Engineer: The target is a putative Se/S carrier protein-like domain-containing protein from Thermotogota, possibly a single domain of it.

Target sequence: MADTLDLDGLLIISQKEVYEALRILSSESLFTKLFPTPPTVFAGCSISLAMKATDLKKAKEILENNGVKVLKVVYLNKNVIGEFYDCSGY

Starting minibinder, 89 residues: SIQEQQEKVFLMLIPEITHLLNRIQQKLDNGELSKKKIKNKIYILTMFSENLDIGIKQAKKRGFKKIVKKFKDLRKKIRKLIKKLKKKQ

Folding the sequences together gives this model.
Amino acid sequence: MADTLDLDGLLIISQKEVYEALRILSSESLFTKLFPTPPTVFAGCSISLAMKATDLKKAKEILENNGVKVLKVVYLNKNVIGEFYDCSGY
Amino acid sequence: SIQEQQEKVFLMLIPEITHLLNRIQQKLDNGELSKKKIKNKIYILTMFSENLDIGIKQAKKRGFKKIVKKFKDLRKKIRKLIKKLKKKQ
């Protein structure tokens, strides 16, 4: 698996579509992890997709071409997401 | 179905949060958390507790009873861990 310490971006997608989005991005060989959405980032969705920030633009394009609307693209400090996965023992 | 997909996403998140809690507890027990790291873990755990409040509400609305129970259990564990971390500050 890719290194989760490199994850520094979130895709905010409707809860109805987040599983489909995960499936699509995985089929395109983009490393993607489910992430609990920080309420300060977007309070309307409890689950988001963590990715490398450099992949976010491509991922958004792929999802929208497949009919999945991306509600928000968020660039986070690498330490925020990395601290989550650093403690998980992944 | 959309309901089944959403249920699956909730189920997939549970092991991730469980692993996080176990690793934080391990580091706390081993004395591996500096005061700065303890402050960050409290912040992250508080965020996840608030996220779980939202997830519980959504799971209840959709009738995912098993997920509601699992999320409530995780939220309880998060709250206990926050309390332990605050004592070490």

Where does the binder sit?

Analyst: Its first two helices cover a largely nonpolar patch including target Y19, L34, P36, I47 and F84, bordered by polar residues such as S46 and E83. Every structure and effect discussed here comes from a computational prediction of the interface, not from measurement.

Engineer: What does K41S do in binder helix 2?

Analyst: K41 forms a salt bridge with target E83 and rests against C87. The mutant is predicted to bind worse, and its placement is uncertain. Short, neutral serine probably cannot replace the charge pairing.

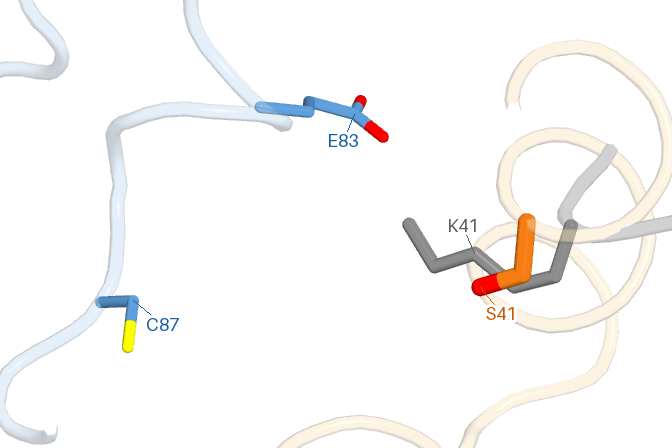
Binder K41S, with the old side chain gray, the new one orange, and target E83 and C87 blue. Here and below, any dashes link polar atoms that lie close in one sampled model; a bond that most other predictions lack is treated as absent in the text.

Engineer: And K8S/G55D on the starting design?

Analyst: K8 in helix 1 lies against target Y19, while G55 in helix 2 grazes target S46. The pair is predicted to destabilize the complex greatly, leaving no reliable pose. Lost tyrosine packing or a partly buried aspartate could be responsible.

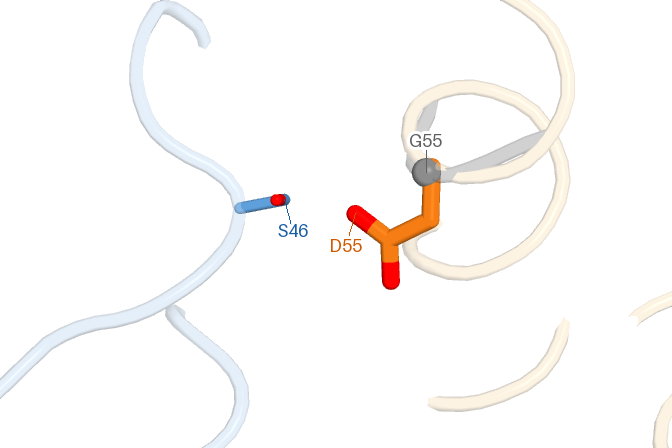
Binder G55D near target S46, with the mutant laid onto the earlier design's pose.

Engineer: What about M47W?

Analyst: M47 in helix 2 packs against target P38. This mutant is a poorer predicted binder than the start. Its contacts are unresolved, but a rigid indole may fit the proline-rich loop less easily than flexible methionine.

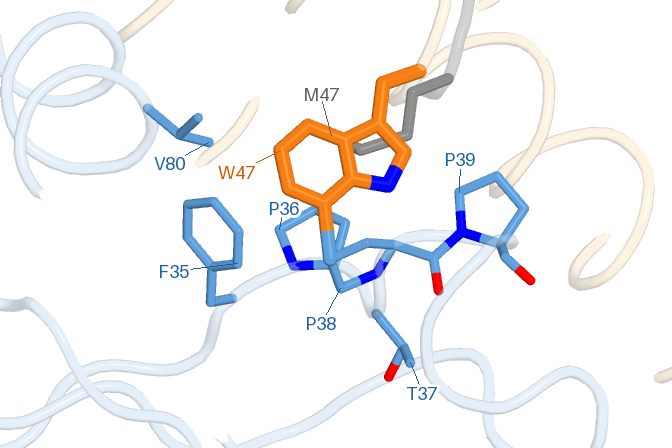
Binder M47W among target F35, P36, T37, P38, P39 and V80.

Engineer: Suppose that same P38 contact gets a smaller residue, with M47D?

Analyst: The predicted effect is negative, with no dependable placement. Aspartate offers proline little nonpolar surface and is costly to remove from water, which may explain it. M47 stays.

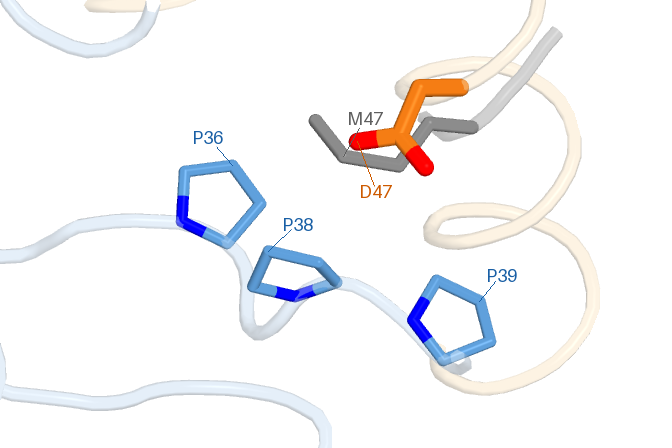
Binder M47D beside target P36, P38 and P39.

Engineer: How does Q5W fare in helix 1?

Analyst: Q5 leans on target Y19. With tryptophan, the design is predicted to bind worse than the start, and no clear pose emerges. The large ring may crowd this spot, since an aromatic neighbor does not guarantee good stacking.

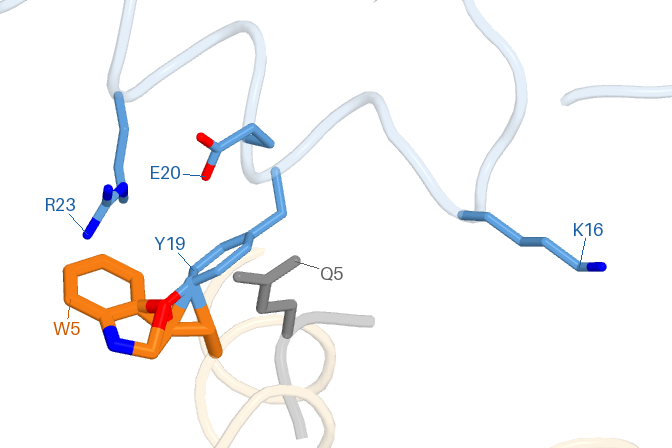
Binder Q5W with target K16, Y19, E20 and R23.

Engineer: What happens with Q6R/I54T?

Analyst: Q6 in helix 1 contacts target Q15, and I54 in helix 2 brushes target A43 and S46. Together the substitutions are predicted to destabilize the complex, so the start remains the best design so far. The geometry is uncertain. Arginine might repel nearby target K16, or threonine might weaken the helix.

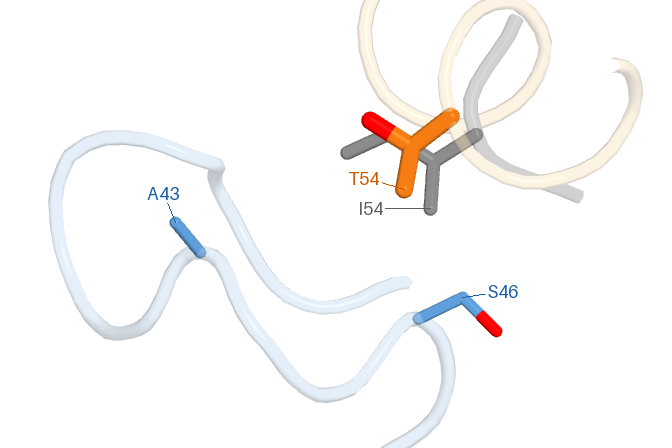
Binder I54T near target A43 and S46.

Engineer: And F10Q/G55M?

Analyst: F10 in helix 1 covers target I47, while G55 only skims target S46. The mutant is a better predicted binder and becomes the best design so far. Q10 hardly reaches I47, but M55 now packs against it, so that contact passes from one helix to the other. Methionine also favors helices more than glycine does. A nonpolar side chain may suit position 55 better than the earlier aspartate, though neither substitution appears alone.

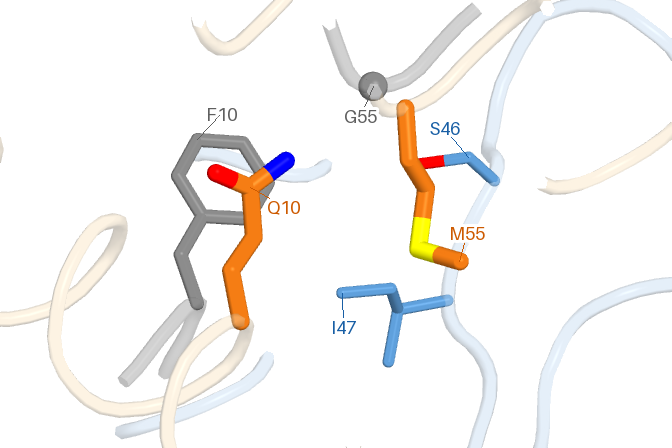
Binder F10Q/G55M beside target S46 and I47.

Engineer: Carrying that pair forward, what does L20I/K27R do?

Analyst: Both sit in helix 1, where L20 meets target F84 and K27 has no steady partner in this design. The predicted effect is negative, and the binder cannot be placed reliably. Isoleucine branches closer to the backbone and may meet F84 less well, although the arginine could also contribute.

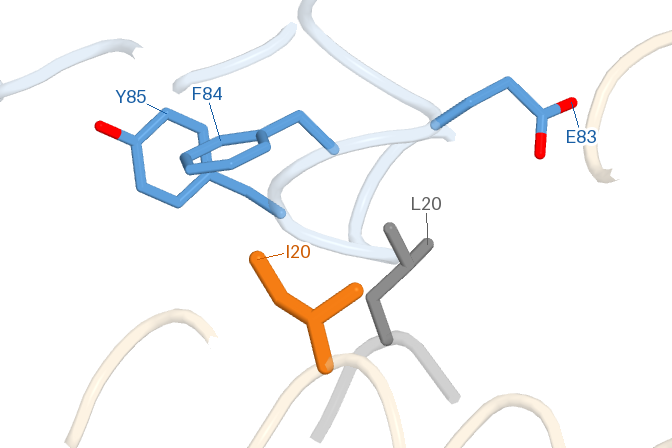
Binder L20I near target E83, F84 and Y85.

Engineer: What about L13Q/L20E instead?

Analyst: L13 in helix 1 nestles among target L34, P36 and I47, and L20 touches target F84. Predicted binding is about unchanged, and the pair is not kept. The pose shifts: Q13 retains only L34, and binder E20 meets target Y85. Binder Q5 and K8 lose target Y19, including a hydrogen bond from K8. Meanwhile binder Q6 and I24 gain packing on target Q15 and F84, respectively, and binder N40 hydrogen-bonds to the backbone of target V80. These gains may offset the losses.

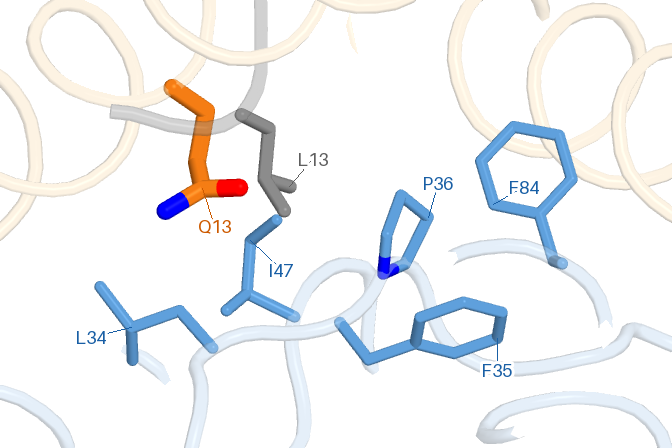
Binder L13Q among target L34, F35, P36, I47 and F84.

Engineer: How does Q5M/M47F compare with the best design so far?

Analyst: Q5 contacts target Y19 there, and M47 contacts target P38. The mutant is predicted to bind far worse, without a trustworthy pose. Phenylalanine may share tryptophan's apparent difficulty at position 47, but its effect cannot be separated from that of Q5M.

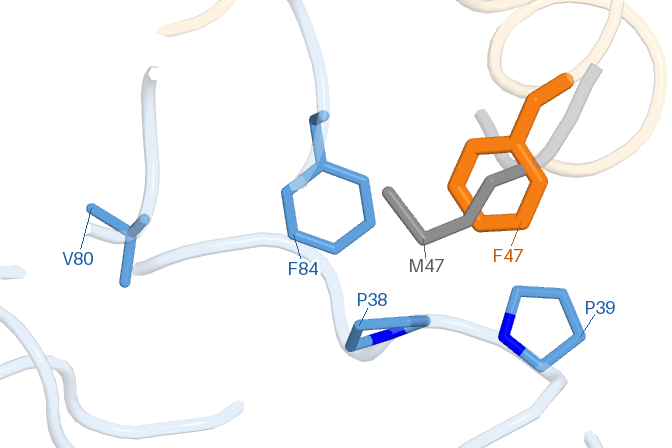
Binder M47F with target P38, P39, V80 and F84.

Engineer: And Q6F alone?

Analyst: Q6 lightly touches target Q15 and K16. The substitution is predicted to destabilize the complex. F6 packs against Q15, while binder K8 loses its hydrogen bond to target Y19. That bond also disappears in L13Q/L20E without a net penalty, so the contacts do not fully explain the result.

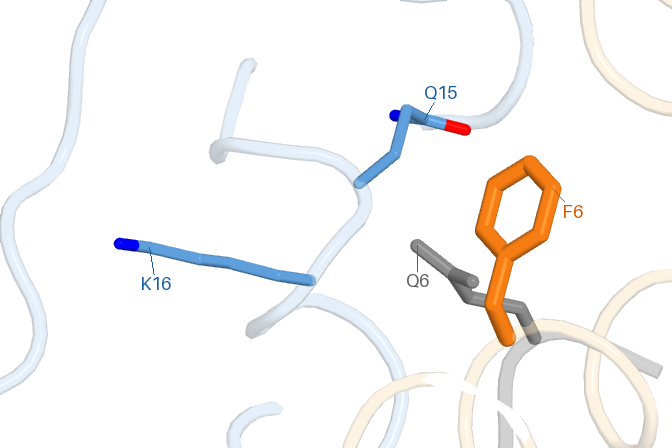
Binder Q6F beside target Q15 and K16.

Engineer: What does V9I do?

Analyst: V9 in helix 1 is surrounded by target V18, Y19, L34 and I47. The mutant is a much poorer predicted binder, with no settled placement. Isoleucine adds just one carbon, which suggests that valine already fills a tight pocket.

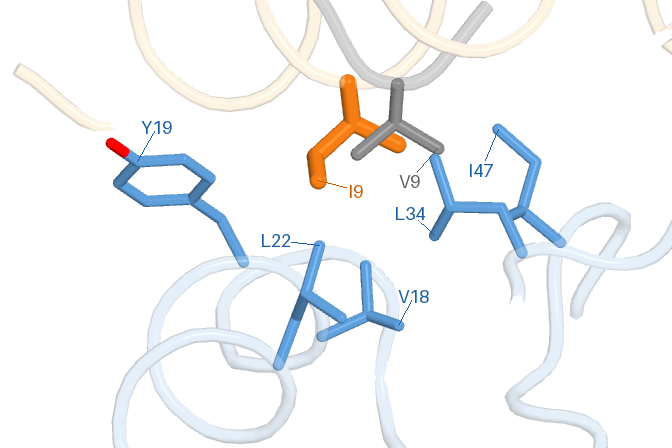
Binder V9I among target V18, Y19, L22, L34 and I47.

Engineer: What about Q5M/F48Y?

Analyst: Q5 rests on target Y19, and F48 in helix 2 lies against target F35, P36 and F84. The predicted effect is strongly negative, and the new contacts are unclear. Tyrosine might bury a hydroxyl without a partner. However, Q5M occurs in both this mutant and Q5M/M47F, so it could account for much of either loss.

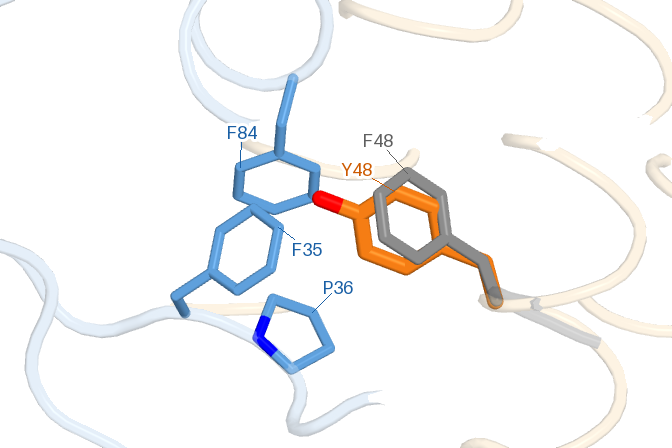
Binder F48Y near target F35, P36 and F84, with the mutant laid onto the earlier design's pose.

Engineer: And Q5G/Q58E, still on the F10Q/G55M design?

Analyst: Q5 has that same Y19 contact, and Q58 in helix 2 hydrogen-bonds to target S46. The pair is predicted to stabilize the complex and is carried forward. G5 scarcely touches Y19, E58 keeps the S46 bond, and binder K8 loses its hydrogen bond to Y19. These contacts offer no clear explanation. Less bulk at position 5 would fit the tryptophan and methionine results, but the new charge at 58 could matter instead.

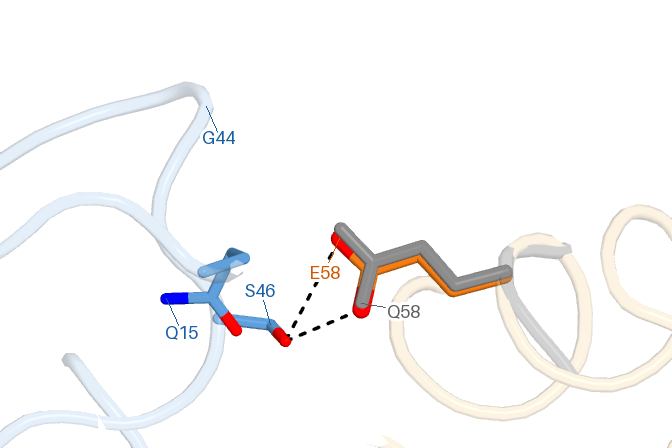
Binder Q58E with target Q15, G44 and S46.

Engineer: From there, what does L20F do?

Analyst: L20 still sits against target F84. This mutant is predicted to bind better and becomes the best design so far. F20 packs against both E83 and F84 of the target. Binder N40 gains a hydrogen bond to E83, and binder I54 trades target P39 for S46. The broad ring probably covers this patch more fully than leucine, something isoleucine and glutamate would not be expected to do.

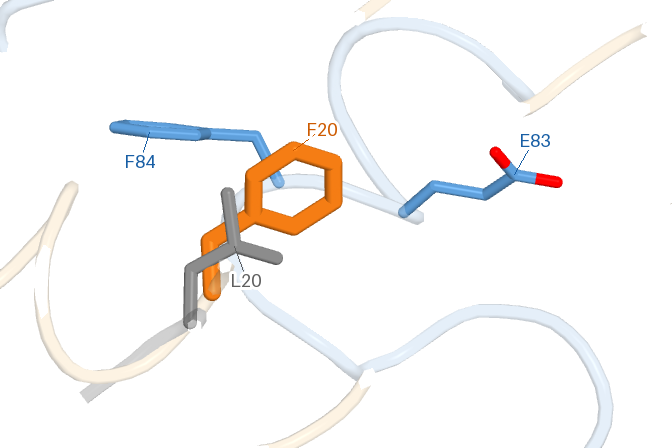
Binder L20F beside target E83 and F84.

Engineer: With F20 in place, what about Q26R/K77R?

Analyst: Neither Q26 in helix 1 nor K77 in helix 3 has a lasting target contact. The predicted effect is essentially neutral, and the pair is not kept. Neither arginine finds a steady partner, which probably explains why so little changes.

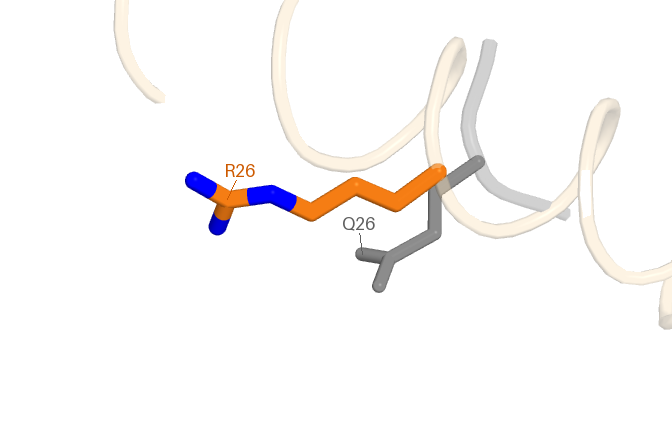
Binder Q26R, with no target residue close enough to be drawn.

Engineer: Which design is best overall?

Analyst: The one carrying Q5G/F10Q/L20F/G55M/Q58E. It is predicted to bind far better than the start, with a confidently modelled interface.

Final sequence: SIQEGQEKVQLMLIPEITHFLNRIQQKLDNGELSKKKIKNKIYILTMFSENLDIMIKEAKKRGFKKIVKKFKDLRKKIRKLIKKLKKKQ

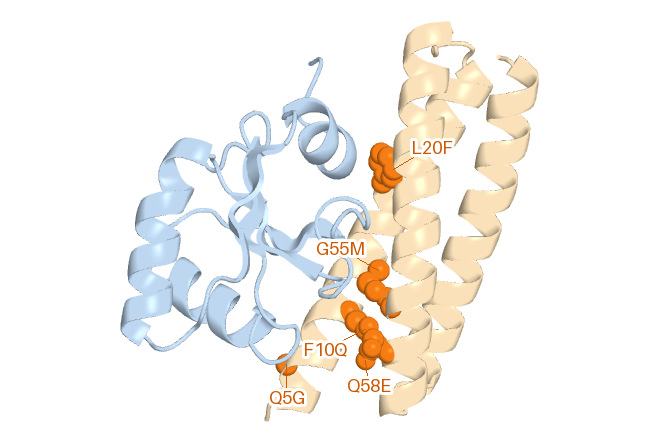
The final complex, with the target pale blue, the binder pale orange, and side chains that differ from the start as orange spheres.

Engineer: What does this target want from a binder?

Analyst: The predictions favor a closely fitted nonpolar center. On helix 1, that means a small valine at 9 among target V18, Y19, L34 and I47, and phenylalanine at 20 against target E83 and F84. Binder M12 and L13 also cover target L34, although L13 can be replaced in a shifted pose. On helix 2, they favor flexible methionine at 47 against target P38. The best design also has F48 against target F35, P36 and F84, and M55 against target I47, though the evidence for those choices comes from paired substitutions, as it does for G5, Q10 and E58.

Around that center, the modelled interface is polar. Binder K41 and R23 form salt bridges with target E83 and D86, respectively. Binder N40 hydrogen-bonds to E83, and binder N51 to the backbone of target T37 and S46.

The predictions argue against extra bulk at binder position 9, tryptophan at 5, phenylalanine at 6, tryptophan or aspartate at 47, and trading the lysine at 41 for serine. They favor a larger nonpolar side chain only where the target appears to have room for it.